Editing a minibinder against a HicB family antitoxin

The target is a type II toxin-antitoxin system HicB family antitoxin from Pseudomonadota.

Target sequence: MNNTMSYKSYTASMSFDAEDKIIVGRVLDIDDIISFHGESVTEFETNFRMVVDDYISACEKLGAAPEKPASGKLMLRVAPNVHAAALKAAARSGVSLNKWAEQALSAASRKASGQKQTRGQAGTP

Starting binder sequence: DIIRIFLYRLLRLFAKIAKTYKEFRLINEARHILINPDENDGEFSDEDIKIIKEVIKYFLKLINQ

Structure prediction before any mutation:
Amino acid sequence: MNNTMSYKSYTASMSFDAEDKIIVGRVLDIDDIISFHGESVTEFETNFRMVVDDYISACEKLGAAPEKPASGKLMLRVAPNVHAAALKAAARSGVSLNKWAEQALSAASRKASGQKQTRGQAGTP
Amino acid sequence: DIIRIFLYRLLRLFAKIAKTYKEFRLINEARHILINPDENDGEFSDEDIKIIKEVIKYFLKLINQ
């Protein structure tokens, strides 16, 4: 990712708008919609920090935990035998390693959260 | 305070319809005011009230177009 900036674990996109001569940013991977801009890199970074700080403060005053974005990118170090078993399981299921791992992580996350699962409801990642 | 919570939630709805950087600037300014009140906790200055009213008026007009 070449066009992002990070602050306090939040990531924002950056795109240059040549018509208005501004840099436009959007905080990624949260339900709230937070967009901002700057006419320079310095102003953009200042405004990014301000909107993130304001978001965190708003969540605190409203009694809600601030969302922390997850990128969907995960790097794992596992034992070689675990890696080999996962490759075989993915192949037997007819899916890529990434898809198999996502399904396994999703199932494990639901189990760890104590979510009740009933027939006819499918958990999706 | 109840009014502050209501206004913040209203601004969240306005953010869903905003399309231009100028509209997001208005929203961000209003959000900042709501989170950073004057030293007399819970009191808005006359200027702050004017800014919040202008932002609300703008987005209500936009909804009613």
């Amino acid at each position: 990712m070449n066009n992002t900036m990070s602050y306090k674990s939040y990531t924002a996109s950056m795109s240059f708008d040549a018509e208005d001569k501004i840099i436009v940013g959007r905080v990624l991977d949260i339900d709230d919609i937070i967009s901002f801009h700057g006419e320079s890199v310095t102003e953009f970074e200042t405004n990014f920090r301000m909107v993130v700080d304001d978001y965190i403060s708003a969540c605190e005053k409203l009694g809600a935990a601030p969302e922390k974005p997850a990128s969907g990118k995960l790097m794992l170090r596992v034992a070689p035998n675990v890696h080999a078993a996962a490759l075989k399981a993915a192949a037997r299921s007819g899916v890529s390693l990434n898809k198999w791992a996502e399904q396994a992580l999703s199932a494990a996350s639901r189990k760890a959260s104590g979510q009740k699962q009933t027939r006819g409801q499918a958990g999706t990642p | 305070d109840i009014i502050r919570i209501f206004l913040y939630r209203l601004l969240r709805l306005f953010a869903k319809i905003a399309k231009t950087y100028k509209e997001f600037r208005l929203i961000n300014e209003a959000r900042h005011i709501l989170i950073n009140p004057d030293e007399n906790d819970g009191e808005f200055s006359d200027e702050d009230i004017k800014i919040i009213k202008e932002v609300i008026k703008y987005f209500l007009k936009l909804i009613n177009q």

All structures and binding changes described here are computational predictions, not experimental observations.

Mutant 1. Editing the starting binder with Y8→H, A15→M, Y21→F and F24→L is predicted to be very harmful. In the start, Y8 on the binder's first helix rests against target A58 and L62. On the second helix, Y21 meets target D20, I22 and H37, and F24 covers target I33 and S35. The mutant has no reliable modelled placement, and with three aromatic contacts altered together, no single cause stands out.

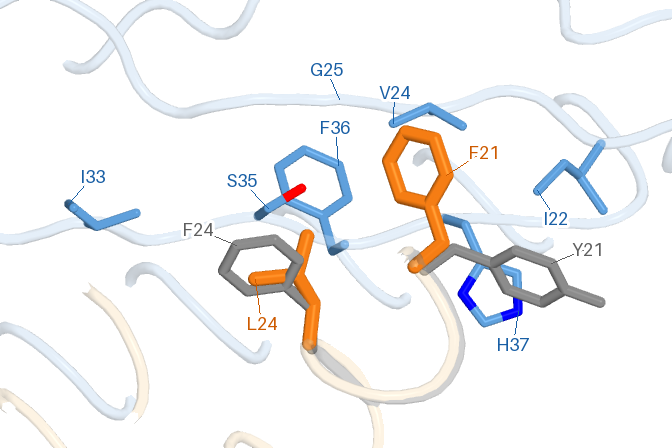
Y21→F and F24→L, laid onto the starting pose near target I22, I33, S35 and H37, with old side chains gray, new ones orange and target residues blue. In every panel, a dashed line is a polar contact in that particular model; the description keeps to bonds found in a majority of the models.

Mutant 2. The pair I5→A and A15→Q is computed to be strongly unfavorable, leaving no dependable model of the complex. In the start, binder I5 leans on target L62 and binder A15 grazes target I33. Alanine may be too short for the first contact, or polar glutamine may sit poorly beside the isoleucine.

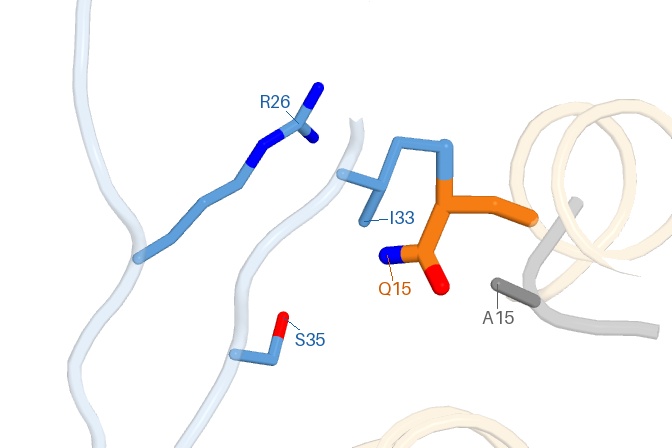
A15→Q near target R26, I33 and S35.

Mutant 3. Together, Y8→L, R9→Y and L62→K are predicted to be very harmful, and the binder's placement becomes uncertain. Of the three original residues, only Y8 steadily touches the target, at A58 and L62. The binder's own L62 lies on its third helix, where lysine might disturb the fold, but the contacts do not identify a cause.

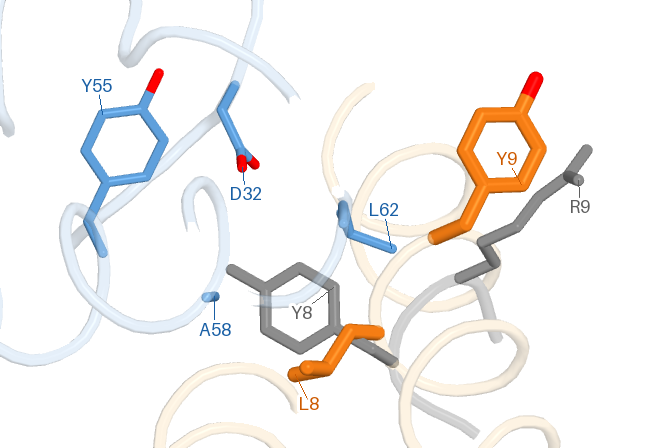
Y8→L and R9→Y near target D32, Y55, A58 and L62.

Mutant 4. Combining Y8→F with P37→H is predicted to be helpful, and this mutant replaces the start as the running best. Without the hydroxyl, the ring at position 8 keeps target A58 and L62 and adds K61, whose long hydrocarbon stem may suit a nonpolar neighbor. Binder R9, R31 and D38 gain contacts with target L62, D54 and K61, respectively, while several contacts with target D32 and I33 lapse. Binder loop position 37 has no lasting contact before or after, though removing its proline could contribute indirectly.

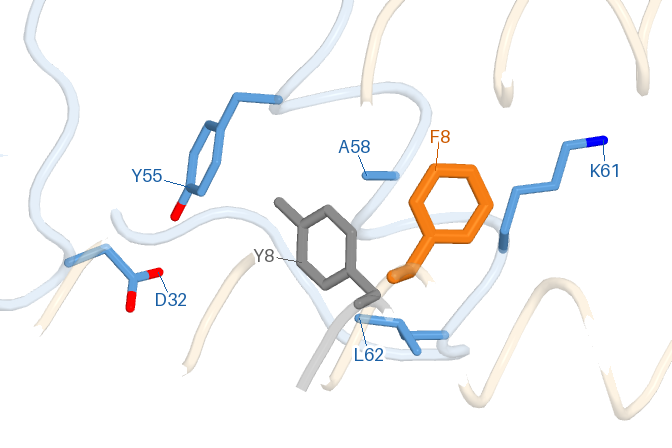
Y8→F near target Y55, A58, K61 and L62.

Mutant 5. F8→L with Y21→P is predicted to be harmless, with no clear gain, so mutant 4 remains the running best. Leucine gives up target A58 but holds K61 and L62, and proline gives up target D20 but holds I22 and H37. Binder R31 and I35 also lose their packing against target D54. Smaller nonpolar side chains apparently suffice at both edited positions.

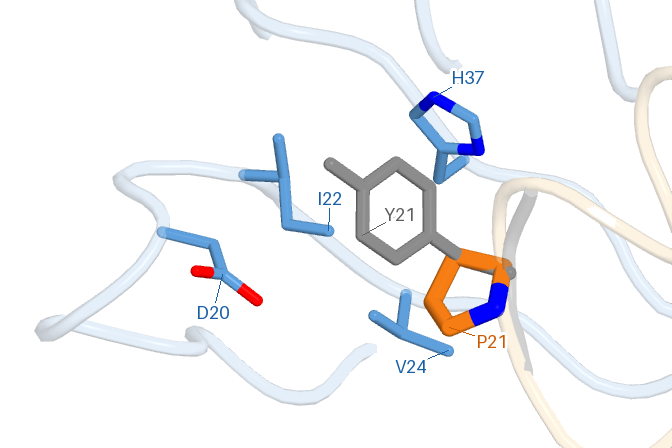
Y21→P near target D20, I22, V24 and H37.

Mutant 6. The edits I35→P, D38→Y and E39→L are computed to be highly unfavorable, and no trustworthy complex emerges. In the running best, binder I35 sits against target D54, S57 and A58, while binder D38 forms a salt bridge with target K61. Tyrosine cannot supply that charge, and proline, lacking a backbone amide hydrogen, may distort the second helix. Either could contribute.

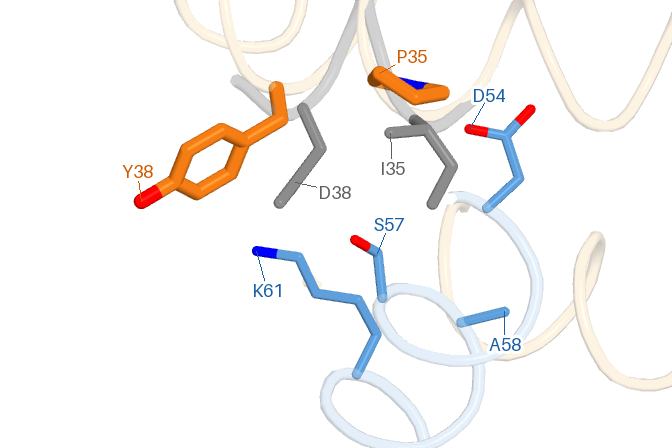
I35→P and D38→Y, laid onto the earlier pose near target D54, S57, A58 and K61.

Mutant 7. Introducing K16→R and E39→F is computed to be neutral, and neither edit is kept. Arginine lies against target I33, which lysine only brushed, while binder position 39 loses its faint contact with target S57. Binder R12 regains packing with target D32, but binder R9 leaves target L62. These exchanges may simply offset one another.

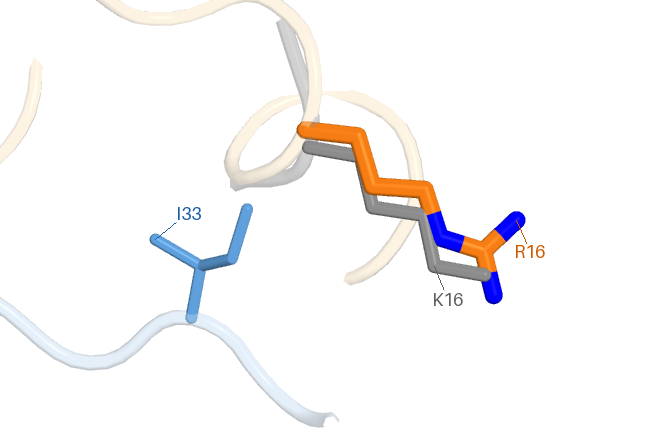
K16→R beside target I33.

Mutant 8. The set F8→L, R12→I, Y21→P and R25→A is computed to be favorable and becomes the running best. Binder L8 and P21 make the same contacts as in mutant 5. I12 trades a salt bridge with target D32 for a light touch on target L62, and A25 only skims target H37, where arginine had packed. Since the edits at 8 and 21 were neutral as a pair, the gain probably involves one or both arginine replacements. The contacts, which mostly diminish, do not explain it.

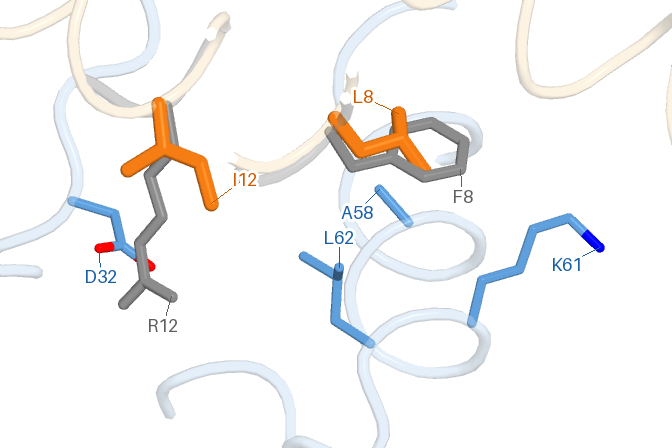
F8→L and R12→I near target D32, A58, K61 and L62.

Mutant 9. I5→V and D38→N are predicted to be harmless but bring no advantage, so the running best is unchanged. Valine is one carbon smaller than isoleucine and still reaches target L62. Binder D38 has no steady partner in the running best, so removing its charge probably costs little.

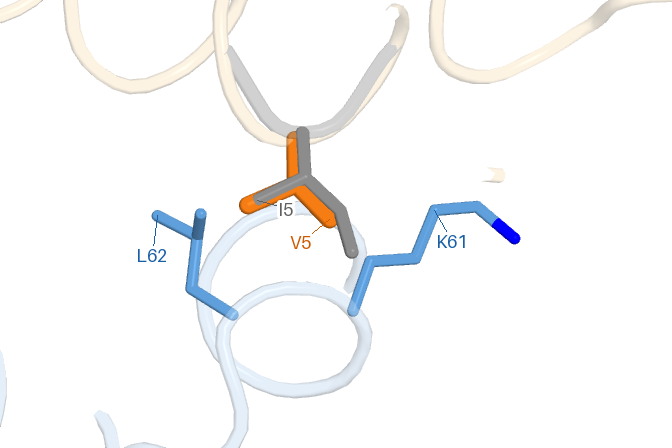
I5→V near target K61 and L62.

Mutant 10. A mutant carrying A15→V, F24→L, H32→I and I35→Y is computed to be strongly unfavorable and cannot be placed with confidence. Binder H32 normally packs against target M50 and D54 and hydrogen bonds to D54, which an isoleucine side chain cannot do. Tyrosine may also crowd the space I35 occupies beside target S57, A58 and K61. With the ring of binder F24 gone too, the blame cannot be assigned.

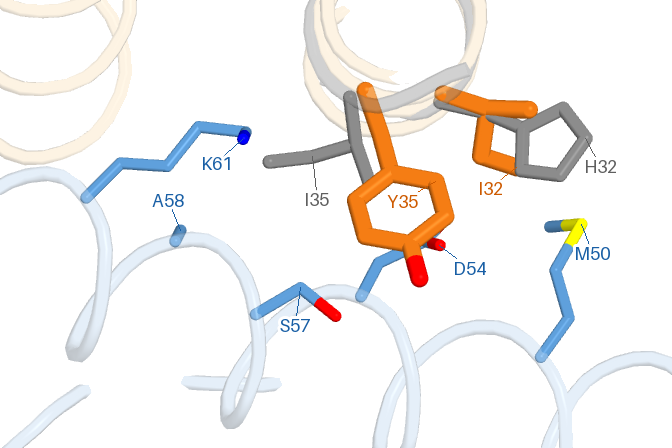
I35→Y and H32→I, laid onto the earlier pose near target M50, D54, S57, A58 and K61.

Mutant 11. Pairing I12→A with F24→L is predicted to be very harmful. Leucine still meets target I33 and S35, but alanine loses the slight contact with target L62. Binder I5 also leaves that leucine, binder P21 exchanges target H37 for V24, and binder K22 gains a salt bridge to target D20. The two smaller side chains may let the binder shift, which suggests that retaining a contact does not guarantee an equally good fit.

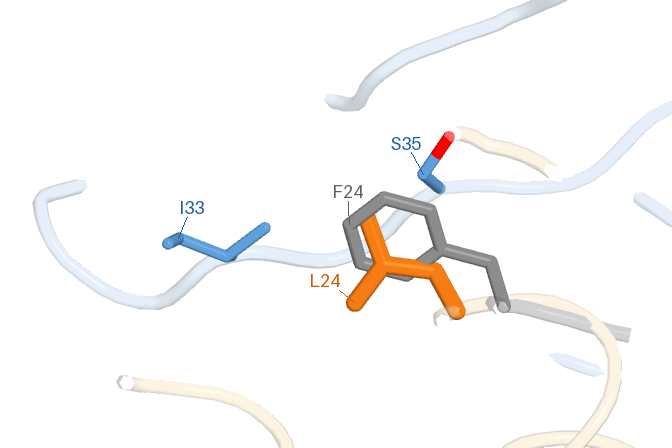
F24→L beside target I33 and S35.

Mutant 12. The combination L8→H, I12→Q, P21→F and R31→E is computed to be highly unfavorable, with no credible binding arrangement. Binder positions 8 and 12 turn polar beside the nonpolar target L62, and a large ring replaces the proline next to target I22 and H37. Binder R31 lies against target D54, so glutamate there would bring two negative charges together. Several of these changes may add up.

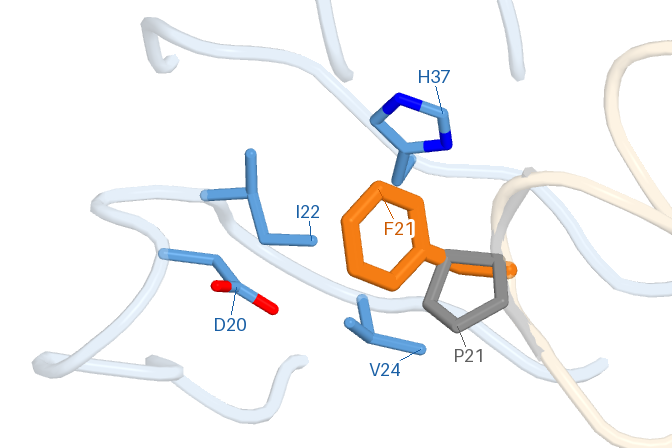
P21→F, laid onto the earlier pose near target D20, I22, V24 and H37.

Mutant 13. L8→K, R9→I and R31→E are together predicted to be very harmful, and the model again finds no reliable placement. Lysine replaces a leucine that touches target K61 and L62, and glutamate replaces the arginine beside target D54. Both invite repulsion between like charges. Binder R9, which rests on target L62, changes too, so that explanation remains an inference.

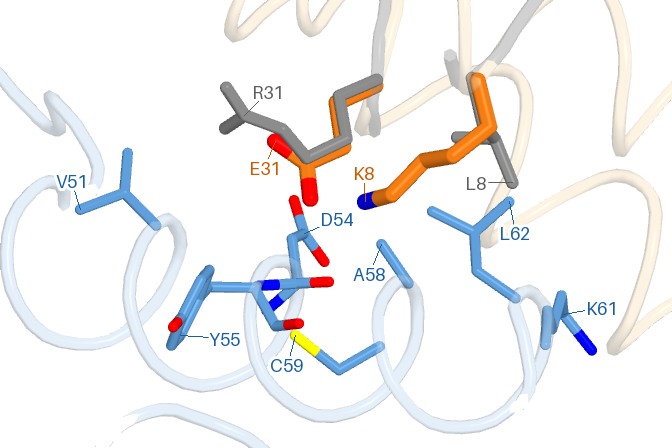
R31→E and L8→K, laid onto the earlier pose near target D54, A58, K61 and L62.

Mutant 14. Making L8→F and I35→F is computed to be strongly unfavorable. Binder F8 touches target A58 and L62 but not K61. Binder F35 packs against target A58 and K61 and has a backbone hydrogen bond to S57, while binder R9 loses target L62. Because phenylalanine at 8 was acceptable in mutant 4, the likelier problem is bulk at 35, or two rings competing for the same stretch of target helix.

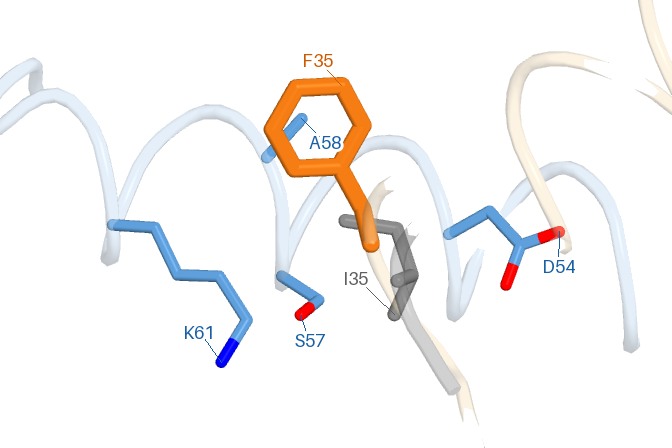
I35→F near target D54, S57, A58 and K61.

Mutant 15. The edits L8→W, P21→L, F24→A and D38→E are predicted to be very harmful, and the complex is too uncertain to give new contacts. Alanine removes the ring that covers target I33 and S35, while tryptophan may be too large for the leucine's place beside target K61 and L62. The change next to target I22 and H37, at binder position 21, could also matter.

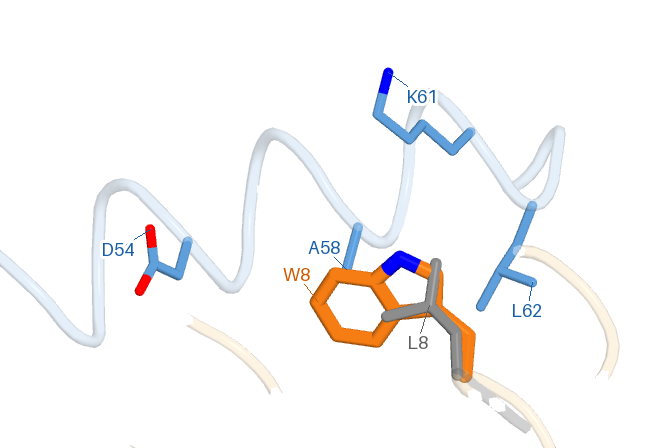
L8→W, laid onto the earlier pose near target D54, A58, K61 and L62.

Mutant 16. Applying R9→H, F24→Y and R31→S is computed to be highly unfavorable. Histidine keeps target L62 and tyrosine keeps target I33 and S35, but serine no longer reaches target D54. Binder L8 and I35 both lose target K61, and I35 exchanges target S57 for D54. Losing the long, positive arginine beside the aspartate may loosen the fit, although the added hydroxyl at 24 could also be costly.

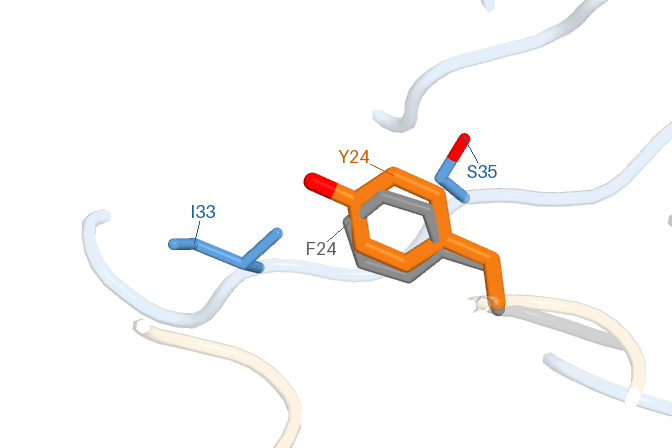
F24→Y beside target I33 and S35.

Mutant 17. The trio I2→P, I5→V and I35→V is predicted to be helpful and becomes the running best. Binder position 2 stays clear of the target, and V5 keeps target L62. V35 retains target S57, A58 and K61 and adds D54, while binder L8 and R31 both gain target A58. The smaller side chain at 35 may let the helices settle closer, consistent with the poor showing of mutants with rings there, but its effect is not isolated.

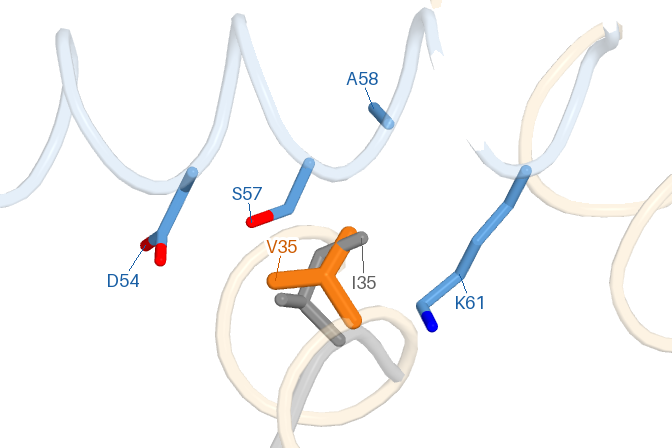
I35→V near target D54, S57, A58 and K61.

Mutant 17 is the best design overall and is predicted to be far more favorable than the start, with a confidently modelled interface. It carries I2→P, I5→V, Y8→L, R12→I, Y21→P, R25→A, I35→V and P37→H.

Final binder sequence: DPIRVFLLRLLILFAKIAKTPKEFALINEARHILVNHDENDGEFSDEDIKIIKEVIKYFLKLINQ

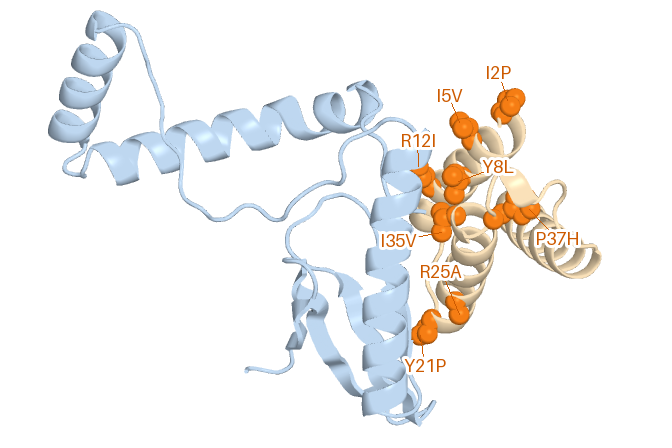
The final complex, with the target pale blue, the binder pale orange and the side chains that differ from the start as orange spheres.

Against the target helix bearing A58, K61 and L62, the predictions favor nonpolar binder side chains of modest size: valine or isoleucine at 5 and 35, and leucine or phenylalanine at 8, with R9 also resting on target L62. Target D54 is met by hydrogen bonds from binder H32 and N36 and by the positive R31. On the target's strands and adjoining loop, binder P21 meets I22 and H37, F24 covers I33 and S35, and N28 hydrogen bonds to the backbone of S35. The salt bridge from binder position 12 to target D32 appears dispensable.

The predictions argue against replacing binder F24 or R31, putting a ring at 35, or placing polar, charged or very large residues at 8. Each of these changes was tried only alongside others, so they are cautions drawn from a pattern rather than isolated effects.